# Fitting an antibody to a RelE/ParE family toxin

The starting design is an antibody Fv whose loops rest across strands and helices of its target, a type II toxin-antitoxin system RelE/ParE family toxin from Bacteroidota. Every structure and change in binding described here is predicted, and none is measured.

Target: MEIIYKKRFLKDLKSIPAKAQLAIKSVLDSLRNSDSLETANVDYLKMEGQRPGGNYYRIRIGQYRMGIEYVHPDLVVIMVAVRGGFYNAFPPK

Starting design: VH: EVQLVQSGAEVKKPGESLKISCKGSGYTFTDYYIGWVRQMPGKGLEWMGMINPGSSYTYYSEKFKVQVTISADKSISTAYLQWSSLKASDTAMYYCARITPGYSEYFDYWGQGTLVTVSS VL: DIVMTQTPLSLSVTPGQPASISCRSSQSLVTEDGESTLHWYLQKPGQSPQLLIYEVSNRASGVPDRFSGSGSGTDFTLKISRVEAEDVGVYYCMQDLERPFTFGQGTKVEIK

Here is the predicted structure of the unmutated complex.
């Protein structure tokens, strides 16, 4: 799968502890090496409370949540944050 | 109303296989995790693991990782816990519980429990 | 694994009197954004556990206001301001900071 990274995500990643960065990179590798989100063996869920027709998902990575937009085969990584900061900012309004 | 309904009590012998079920209703099954909790006779609660029915992702606590299999059939809103070969030490009450997947992850609804008795 | 330690393990209370249950974790349960990851369950005799308090201090739906939770870091407390007969059972704390989720040993509350 081809993955597009938003600038927000790249900035978020810089402020995250090294151990968590490794876990996030491992998840990204799983996504990249898979044909679809459903076959990537990652802990994803579709976001509740988004606008009708929304395609936002979150991936759980320890204390962190990674926000994505996914319409097969296109996957966009939007942001990553600890759970509190994540649910205040995602999904996009 | 959210409900988790578990399969009935089981009396088994060591070495037998077993698969118990947990059927969810009153909510979108694929929007929440299902966790399994063991309670040995006279003991406290132990989290065994969970499944994300929407993604089929599973997590096992290390103690249970090779002892049980957790699965789900989302077409019938049902999660499963299974043993390939029961031991007498598997005698316990087994609860399924729904896990909120959001900000905090905790058990908001519980099944009625399935008593499994394994004896010669 | 995060170890959760409850004290006391058993508590016998005169009806109408307060009760207090302590839960201590082997490491801080505060996330990096300052949120707390500690929950309380009650298992009444012969029943499944039920959610009592989530996120340290929030009462679950239908839980009376005589139940309150507090604490932070490694030390948490559940208080019952006036124990009633229906409050009998085993109380468990649980953390969700990281998997595996872990419970305290339980505190059995009885009426004298």
């Amino acid at each position: 799968m081809e993955i597009i990274y938003k600038k927000r995500f790249l900035k978020d990643l810089k402020s995250i502890p090294a151990k968590a960065q490794l876990a996030i990179k491992s998840v990204l590798d799983s996504l990249r090496n898979s044909d679809s989100l459903e076959t990537a063996n990652v802990d994803y869920l579709k976001m509740e409370g988004q606008r009708p027709g929304g395609n936002y998902y979150r991936i759980r990575i320890g204390q962190y949540r990674m926000g994505i937009e996914y319409v097969h085969p296109d996957l966009v990584v939007i942001m990553v944050a600890v759970r509190g900061g994540f649910y205040n900012a995602f999904p996009p309004k | 109303e959210v409900q988790l309904v578990q399969s009935g009590a089981e009396v088994k012998k060591p070495g037998e296989s077993l698969k118990i079920s947990c059927k969810g209703s009153g909510y979108t099954f694929t929007d929440y995790y299902i966790g399994w909790v063991r309670q040995m006779p006279g003991k406290g609660l132990e989290w065994m693991g969970m499944i994300n029915p929407g993604s089929s992702y599973t997590y096992y606590s290390e103690k249970f990782k090779v002892q049980v299999t957790i699965s789900a059939d989302k077409s019938i809103s049902t999660a499963y816990l299974q043993w390939s070969s029961l031991k007498a030490s598997d005698t316990a009450m087994y609860y399924c519980a729904r896990i909120t997947p959001g900000y905090s992850e905790y058990f908001d609804y519980w099944g009625q429990g399935t008593l499994v008795t394994v004896s010669s | 694994d995060i170890v959760m330690t409850q004290t006391p393990l058993s508590l016998s209370v005169t009806p109408g009197q307060p009760a207090s249950i302590s839960c201590r974790s082997s490491q801080s349960l505060v996330t990096e954004d300052g949120e707390s990851t500690l929950h309380w369950y009650l298992q009444k005799p012969g029943q499944s556990p039920q959610l009592l308090i989530y996120e340290v201090s929030n009462r679950a739906s239908g839980v009376p206001d005589r139940f309150s939770g507090s604490g932070s870091g490694t030390d948490f407390t559940l208080k019952i301001s006036r124990v009633e007969a229906e409050d009998v059972g085993v109380y468990y704390c649980m953390q969700d900071l990281e998997r595996p989720f872990t419970f305290g040993q339980g505190t059995k509350v009885e009426i004298k």

Numbering runs sequentially along each chain. The heavy chain covers target V42 to L45, R58 and R60, and its CDR-H3 reaches target Y87. The light chain meets target V82 to G84, while light-chain R99 forms a salt bridge with target D43.

## Around the heavy-chain and light-chain loops

Q: Heavy-chain E105 forms a salt bridge with target R60, and light-chain D33 rests on target G84. What do heavy-chain E105Y and light-chain D33I do together?

A: The modelled interface deteriorates sharply against the reference, the best design so far, which here is the start. No reliable pose emerges, and this trial cannot separate the two mutations.

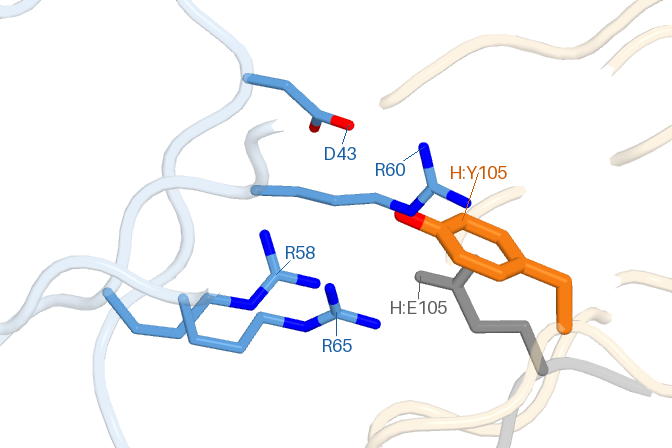
Heavy-chain E105Y is laid onto the earlier pose near target R58 and R60, with the old side chain gray, the new one orange and target residues blue. The close-ups each come from a single predicted structure, whose polar contacts are dashed; the description keeps to bonds found in a majority of the models.

Q: Heavy-chain N52 hydrogen-bonds to target D43 and the Y44 backbone, while heavy-chain G102 grazes target R65 and Y87. What follows from N52K with G102V?

A: A large deterioration, with no dependable placement. Lost hydrogen bonds or added bulk could be responsible.

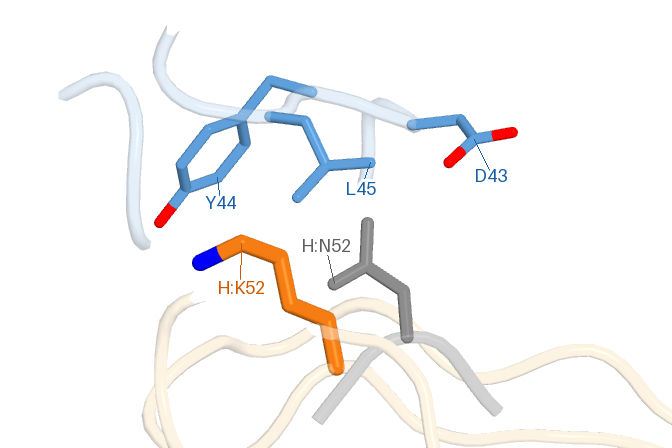
Heavy-chain N52K appears beside target D43, Y44 and L45.

Q: Heavy-chain G54 skims target Y44, and heavy-chain S55 lies against it. Light-chain T37 brushes target R83, with which light-chain L97 makes a backbone hydrogen bond. How do heavy-chain G54Y and S55T fare with light-chain T37A and L97F?

A: The modelled interface deteriorates greatly. The pose is too uncertain for contacts to explain why.

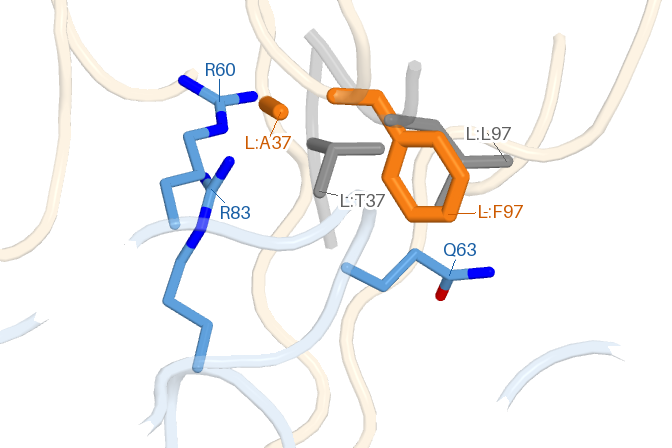
Light-chain L97F and T37A are shown with target R60, Q63 and R83.

Q: What about heavy-chain N52Y alone, replacing the asparagine that bonds to target D43 and Y44?

A: The modelled interface deteriorates, and its geometry becomes uncertain. A ring probably cannot reproduce the small amide's hydrogen bonds.

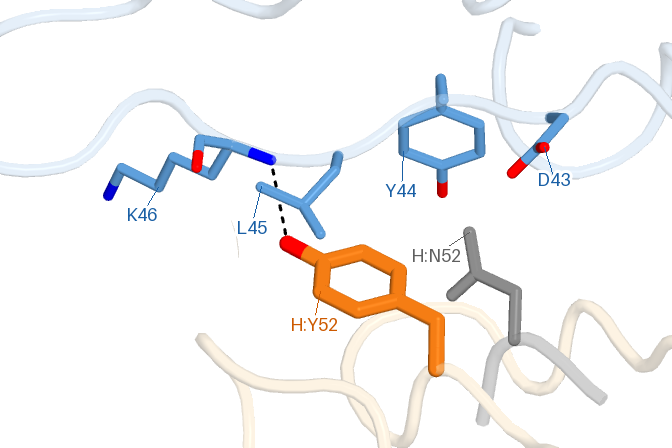
Heavy-chain N52Y is drawn near target D43 to K46.

Q: Heavy-chain D31 sits near the like-charged target E48, and heavy-chain Y33 hydrogen-bonds to target D43 and R58 while touching L45. Suppose heavy-chain D31S and Y33W join N52L and E105D, at the positions facing target Y44 and R60?

A: The deterioration is large, and no pose is trustworthy. Disturbed polar contacts may outweigh any relief of repulsion.

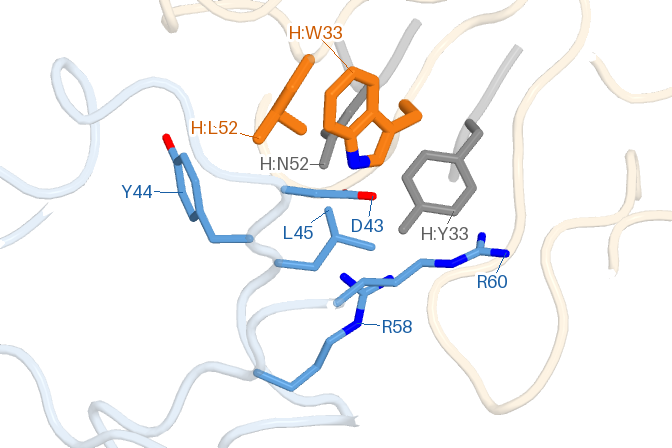
Heavy-chain Y33W and N52L appear with target D43, Y44 and R58.

Q: Heavy-chain Y57 lies on target V42 and D43, and heavy-chain Y103 on target R83, G84 and Y87. What if Y57H and Y103G accompany heavy-chain D31R and Y33W?

A: Again the modelled interface deteriorates severely, with placement unresolved. Changing three contacting tyrosines plausibly costs much of the fit.

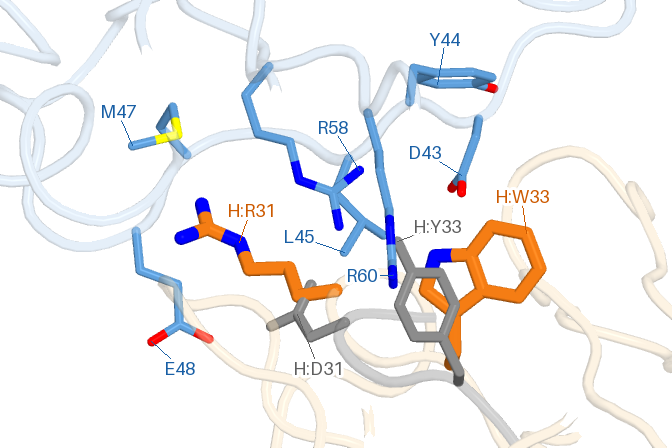
Heavy-chain Y33W and D31R are shown near target D43, E48 and R58.

Q: What happens when heavy-chain E105Y alone replaces the salt-bridge partner of target R60?

A: The modelled interface holds about level, and the reference stays. The tyrosine lies against target R60 and hydrogen-bonds to R60 and R65. Target D43 gains a hydrogen bond from heavy-chain Y59 but loses its bridge to light-chain R99. These exchanges seem to balance, implicating light-chain D33I, alone or in combination, in the first trial.

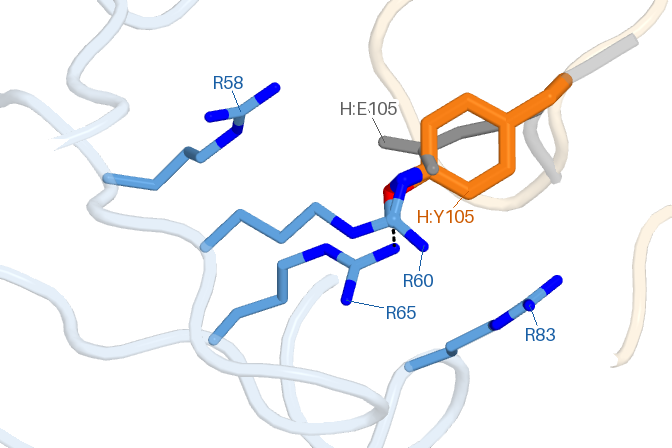
Heavy-chain E105Y sits among target R58, R60, R65 and R83.

## The surface around target D43 and L45

Q: Heavy-chain Y33 bonds to target D43 and R58, while heavy-chain P101 touches target L45 and makes a backbone hydrogen bond with R58. What comes of Y33K with P101A?

A: The modelled interface deteriorates steeply, leaving no credible pose. Both rings covering target L45 are gone, which may contribute.

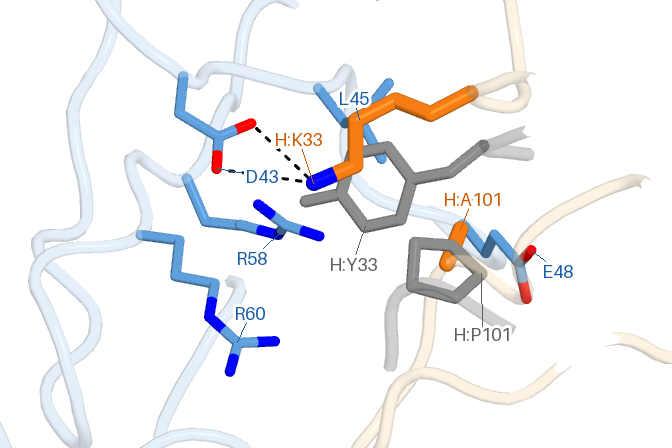
Heavy-chain Y33K and P101A are drawn with target D43, L45 and R58.

Q: Heavy-chain N52 and S55 meet target Y44, heavy-chain G102 grazes target Y87, and light-chain F101 has no lasting contact. How about heavy-chain N52V, S55F and G102I with light-chain F101W?

A: The modelled interface deteriorates, and the antibody sits differently. Heavy-chain V52 now meets target S15 and P17, heavy-chain F55 meets target K14, and heavy-chain I102 meets target K19 and A20. The greasier loops may no longer suit the original polar site.

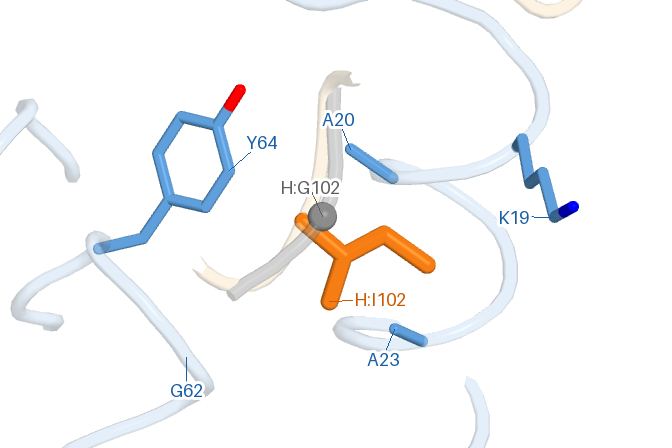
Heavy-chain G102I appears near target K19 and A20, with the old binder laid onto the new pose.

Q: What does heavy-chain Y33K do by itself, at the contact with target D43, L45 and R58?

A: It is enough for a large deterioration and an uncertain pose. Lysine could pair with an aspartate, but probably suits the neighbouring arginine poorly.

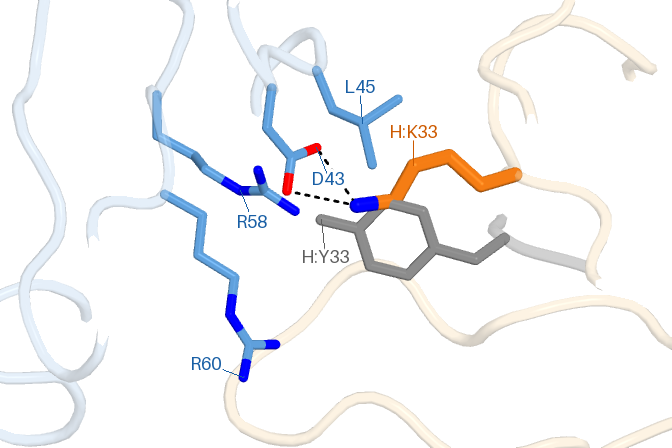
Heavy-chain Y33K is shown beside target D43, L45 and R58.

Q: And heavy-chain Y33F, which offers those same residues the ring without its hydroxyl?

A: Here too the modelled interface deteriorates greatly, with no settled placement. The hydroxyl, able to both donate and accept hydrogen bonds, appears central to engaging target D43 and R58 together.

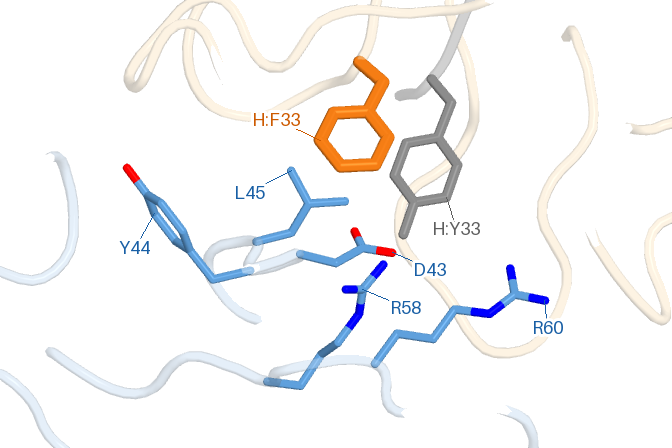
Heavy-chain Y33F appears with target D43, L45 and R58.

Q: What if heavy-chain N52Y, facing target D43 and Y44, is paired with heavy-chain Y103G, facing target R83, G84 and Y87?

A: The modelled interface deteriorates. The new tyrosine lies on target Y44 and L45 and bonds to the K46 backbone, while the glycine makes only a backbone hydrogen bond with target R83. Since N52Y alone fares similarly, the glycine's share is unclear.

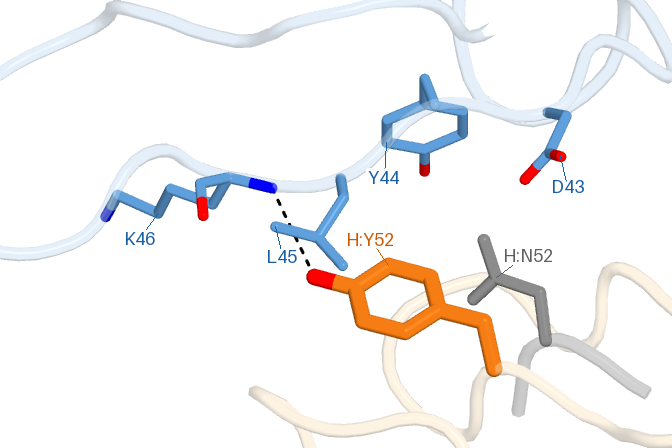
Heavy-chain N52Y is drawn alongside target D43 to K46.

## Target R83 and the neighbouring charged surface

Q: Heavy-chain Y103 rests on target R83, G84 and Y87, and light-chain E35 has no regular partner. What results from heavy-chain Y103R with light-chain E35D?

A: The modelled interface improves, and both mutations enter the reference. The arginine still touches target Y87, hydrogen-bonds to N88 and makes a backbone hydrogen bond with R83. The aspartate forms a salt bridge with target R83, which loses its bond to light-chain L97. Better polar pairing is a likely reason, though neither mutation is isolated.

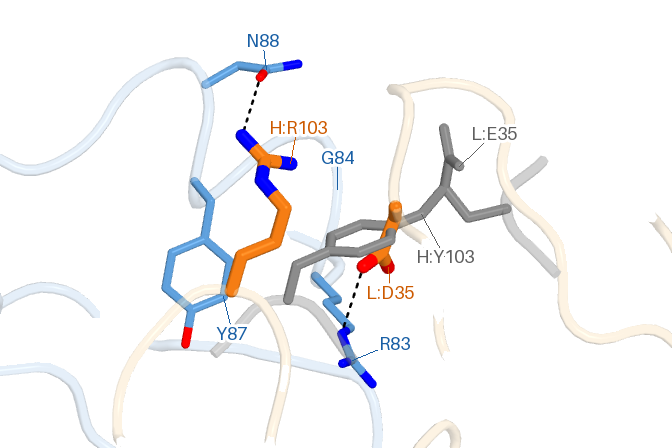
Heavy-chain Y103R and light-chain E35D appear with target R83, G84, Y87 and N88.

Q: In this reference, heavy-chain G102 brushes target E48 and Y87, and heavy-chain E105 bridges to target R58 and R60. Where do G102Q and E105W lead?

A: The modelled interface is essentially unchanged, and neither is kept. Glutamine lies against target E48 and Y87 and bonds to the K46 backbone, while tryptophan covers target R60 and R65. The new contacts may just repay the lost salt bridges.

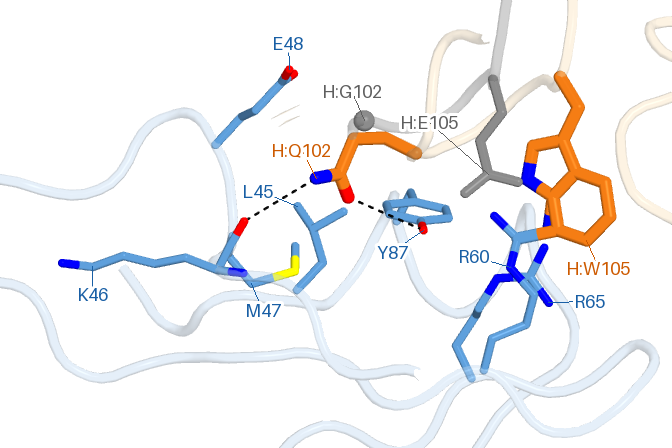
Heavy-chain G102Q and E105W are shown with target K46, E48, R60, R65 and Y87.

Q: Heavy-chain Y33 still bonds to target D43 and R58 and touches L45. How does Y33E compare?

A: The modelled interface deteriorates. Those contacts vanish and a negative charge lands near target D43, probably adding repulsion to the loss of the tyrosine.

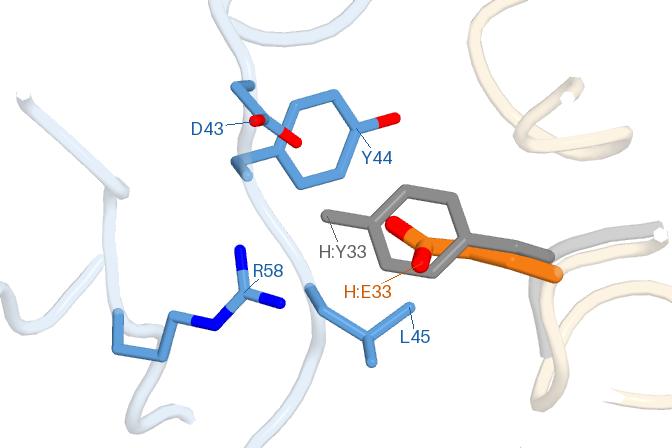
Heavy-chain Y33E sits near target D43, L45 and R58.

## The edges at target Q63, E48 and V82

Q: Light-chain E98 only skims target R60 and Q63. What does E98Y bring?

A: The modelled interface improves, and E98Y joins the reference. The tyrosine merely grazes target Q63, so local contacts explain little. Elsewhere, heavy-chain N52 regains its bond to target D43 and heavy-chain E105 loses its bridge to target R58, suggesting an indirect effect.

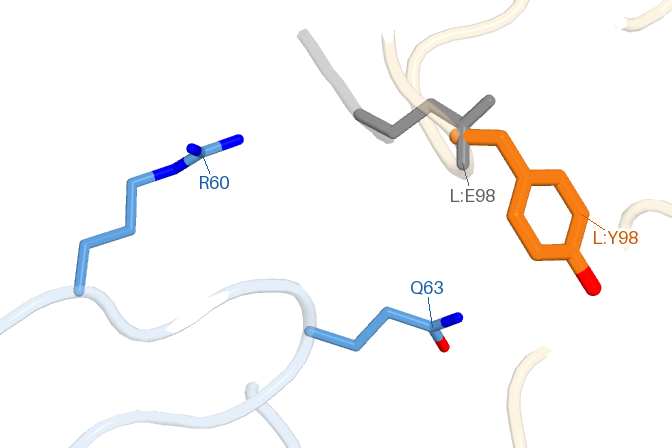
Light-chain E98Y is drawn with target R60 and Q63.

Q: Heavy-chain Y32 brushes target E48, heavy-chain Y33 bonds to target D43 and R58, and heavy-chain S55 touches target Y44. Light-chain D33 bonds to the backbone of target G84 and G85. What of heavy-chain Y32L, Y33I and S55E with light-chain D33P?

A: The modelled interface deteriorates as the pose shifts. Leucine and proline find no steady partner, isoleucine scarcely reaches target L45, and glutamate makes a backbone hydrogen bond with target Y44. Lost hydrogen bonds, including those of heavy-chain N52, probably outweigh the gains.

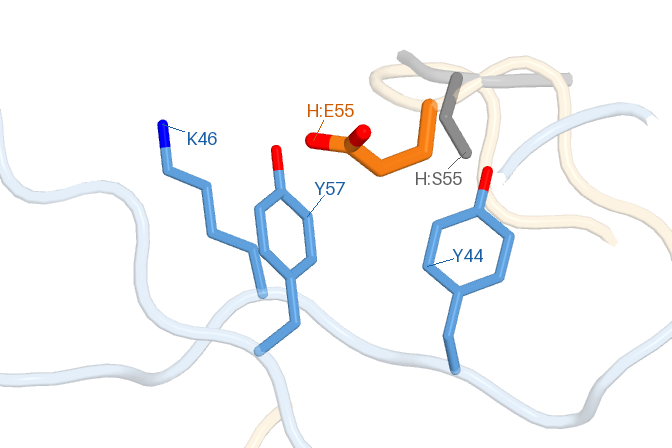
Heavy-chain S55E appears near target Y44 and K46, with the old binder laid onto the new pose.

Q: Heavy-chain P101 touches target L45 and makes backbone hydrogen bonds with R58 and Y87. Light-chain E32 rests on target V82, while heavy-chain T100 and light-chain S36 lack steady contacts. How do heavy-chain T100S and P101N fare with light-chain E32L and S36N?

A: The modelled interface improves, and all four are kept. Heavy-chain N101 lies against target L45 and E48 and bonds to the K46 backbone, and heavy-chain Y32 gains a hydrogen bond to target E48. Light-chain L32 gives target V82 a nonpolar neighbour. Either region could explain the gain, while the other two new residues still lack steady contacts.

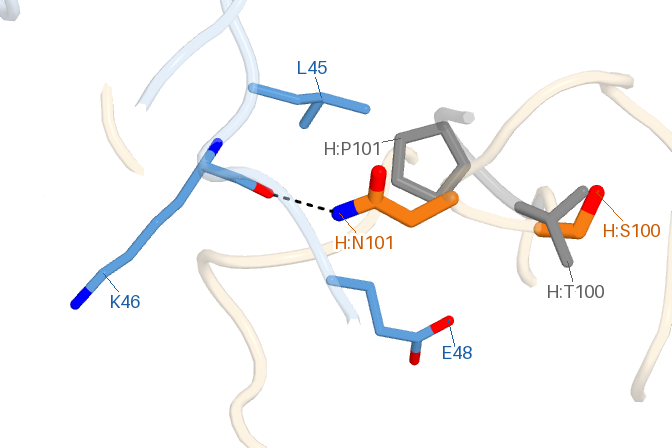
Heavy-chain P101N and T100S are shown near target L45, K46 and E48, with the old binder laid onto the new pose.

## The whole interface

The best design carries heavy-chain T100S, P101N and Y103R with light-chain E32L, E35D, S36N and E98Y. Its modelled interface improves greatly on the start and is confidently predicted.

Final design: VH: EVQLVQSGAEVKKPGESLKISCKGSGYTFTDYYIGWVRQMPGKGLEWMGMINPGSSYTYYSEKFKVQVTISADKSISTAYLQWSSLKASDTAMYYCARISNGRSEYFDYWGQGTLVTVSS VL: DIVMTQTPLSLSVTPGQPASISCRSSQSLVTLDGDNTLHWYLQKPGQSPQLLIYEVSNRASGVPDRFSGSGSGTDFTLKISRVEAEDVGVYYCMQDLYRPFTFGQGTKVEIK

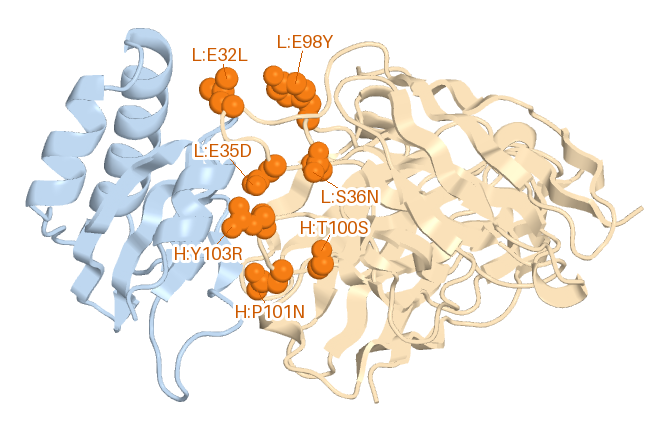
The final complex shows the target in pale blue and the binder in pale orange, with side chains that differ from the start as orange spheres.

The predictions favor tyrosine at heavy-chain 33, bonding to target D43 and R58, and a compact asparagine at heavy-chain 52 against the target Y44 backbone. Target R60 accepts either an acid or tyrosine at heavy-chain 105, and tyrosine is preferred to glutamate at light-chain 98, beside target Q63.

Around target V82 to N88, the favored design offers heavy-chain R103, light-chain aspartates at 33 and 96, and nonpolar light-chain L32, while heavy-chain N101 engages target L45 to E48. Support for the new residues among these comes only from combined mutations, as it does for light-chain D35, whose salt bridge is absent from the final model.

Above all, the predictions argue against replacing heavy-chain Y33, even with phenylalanine, and against putting a bulky ring in place of heavy-chain N52.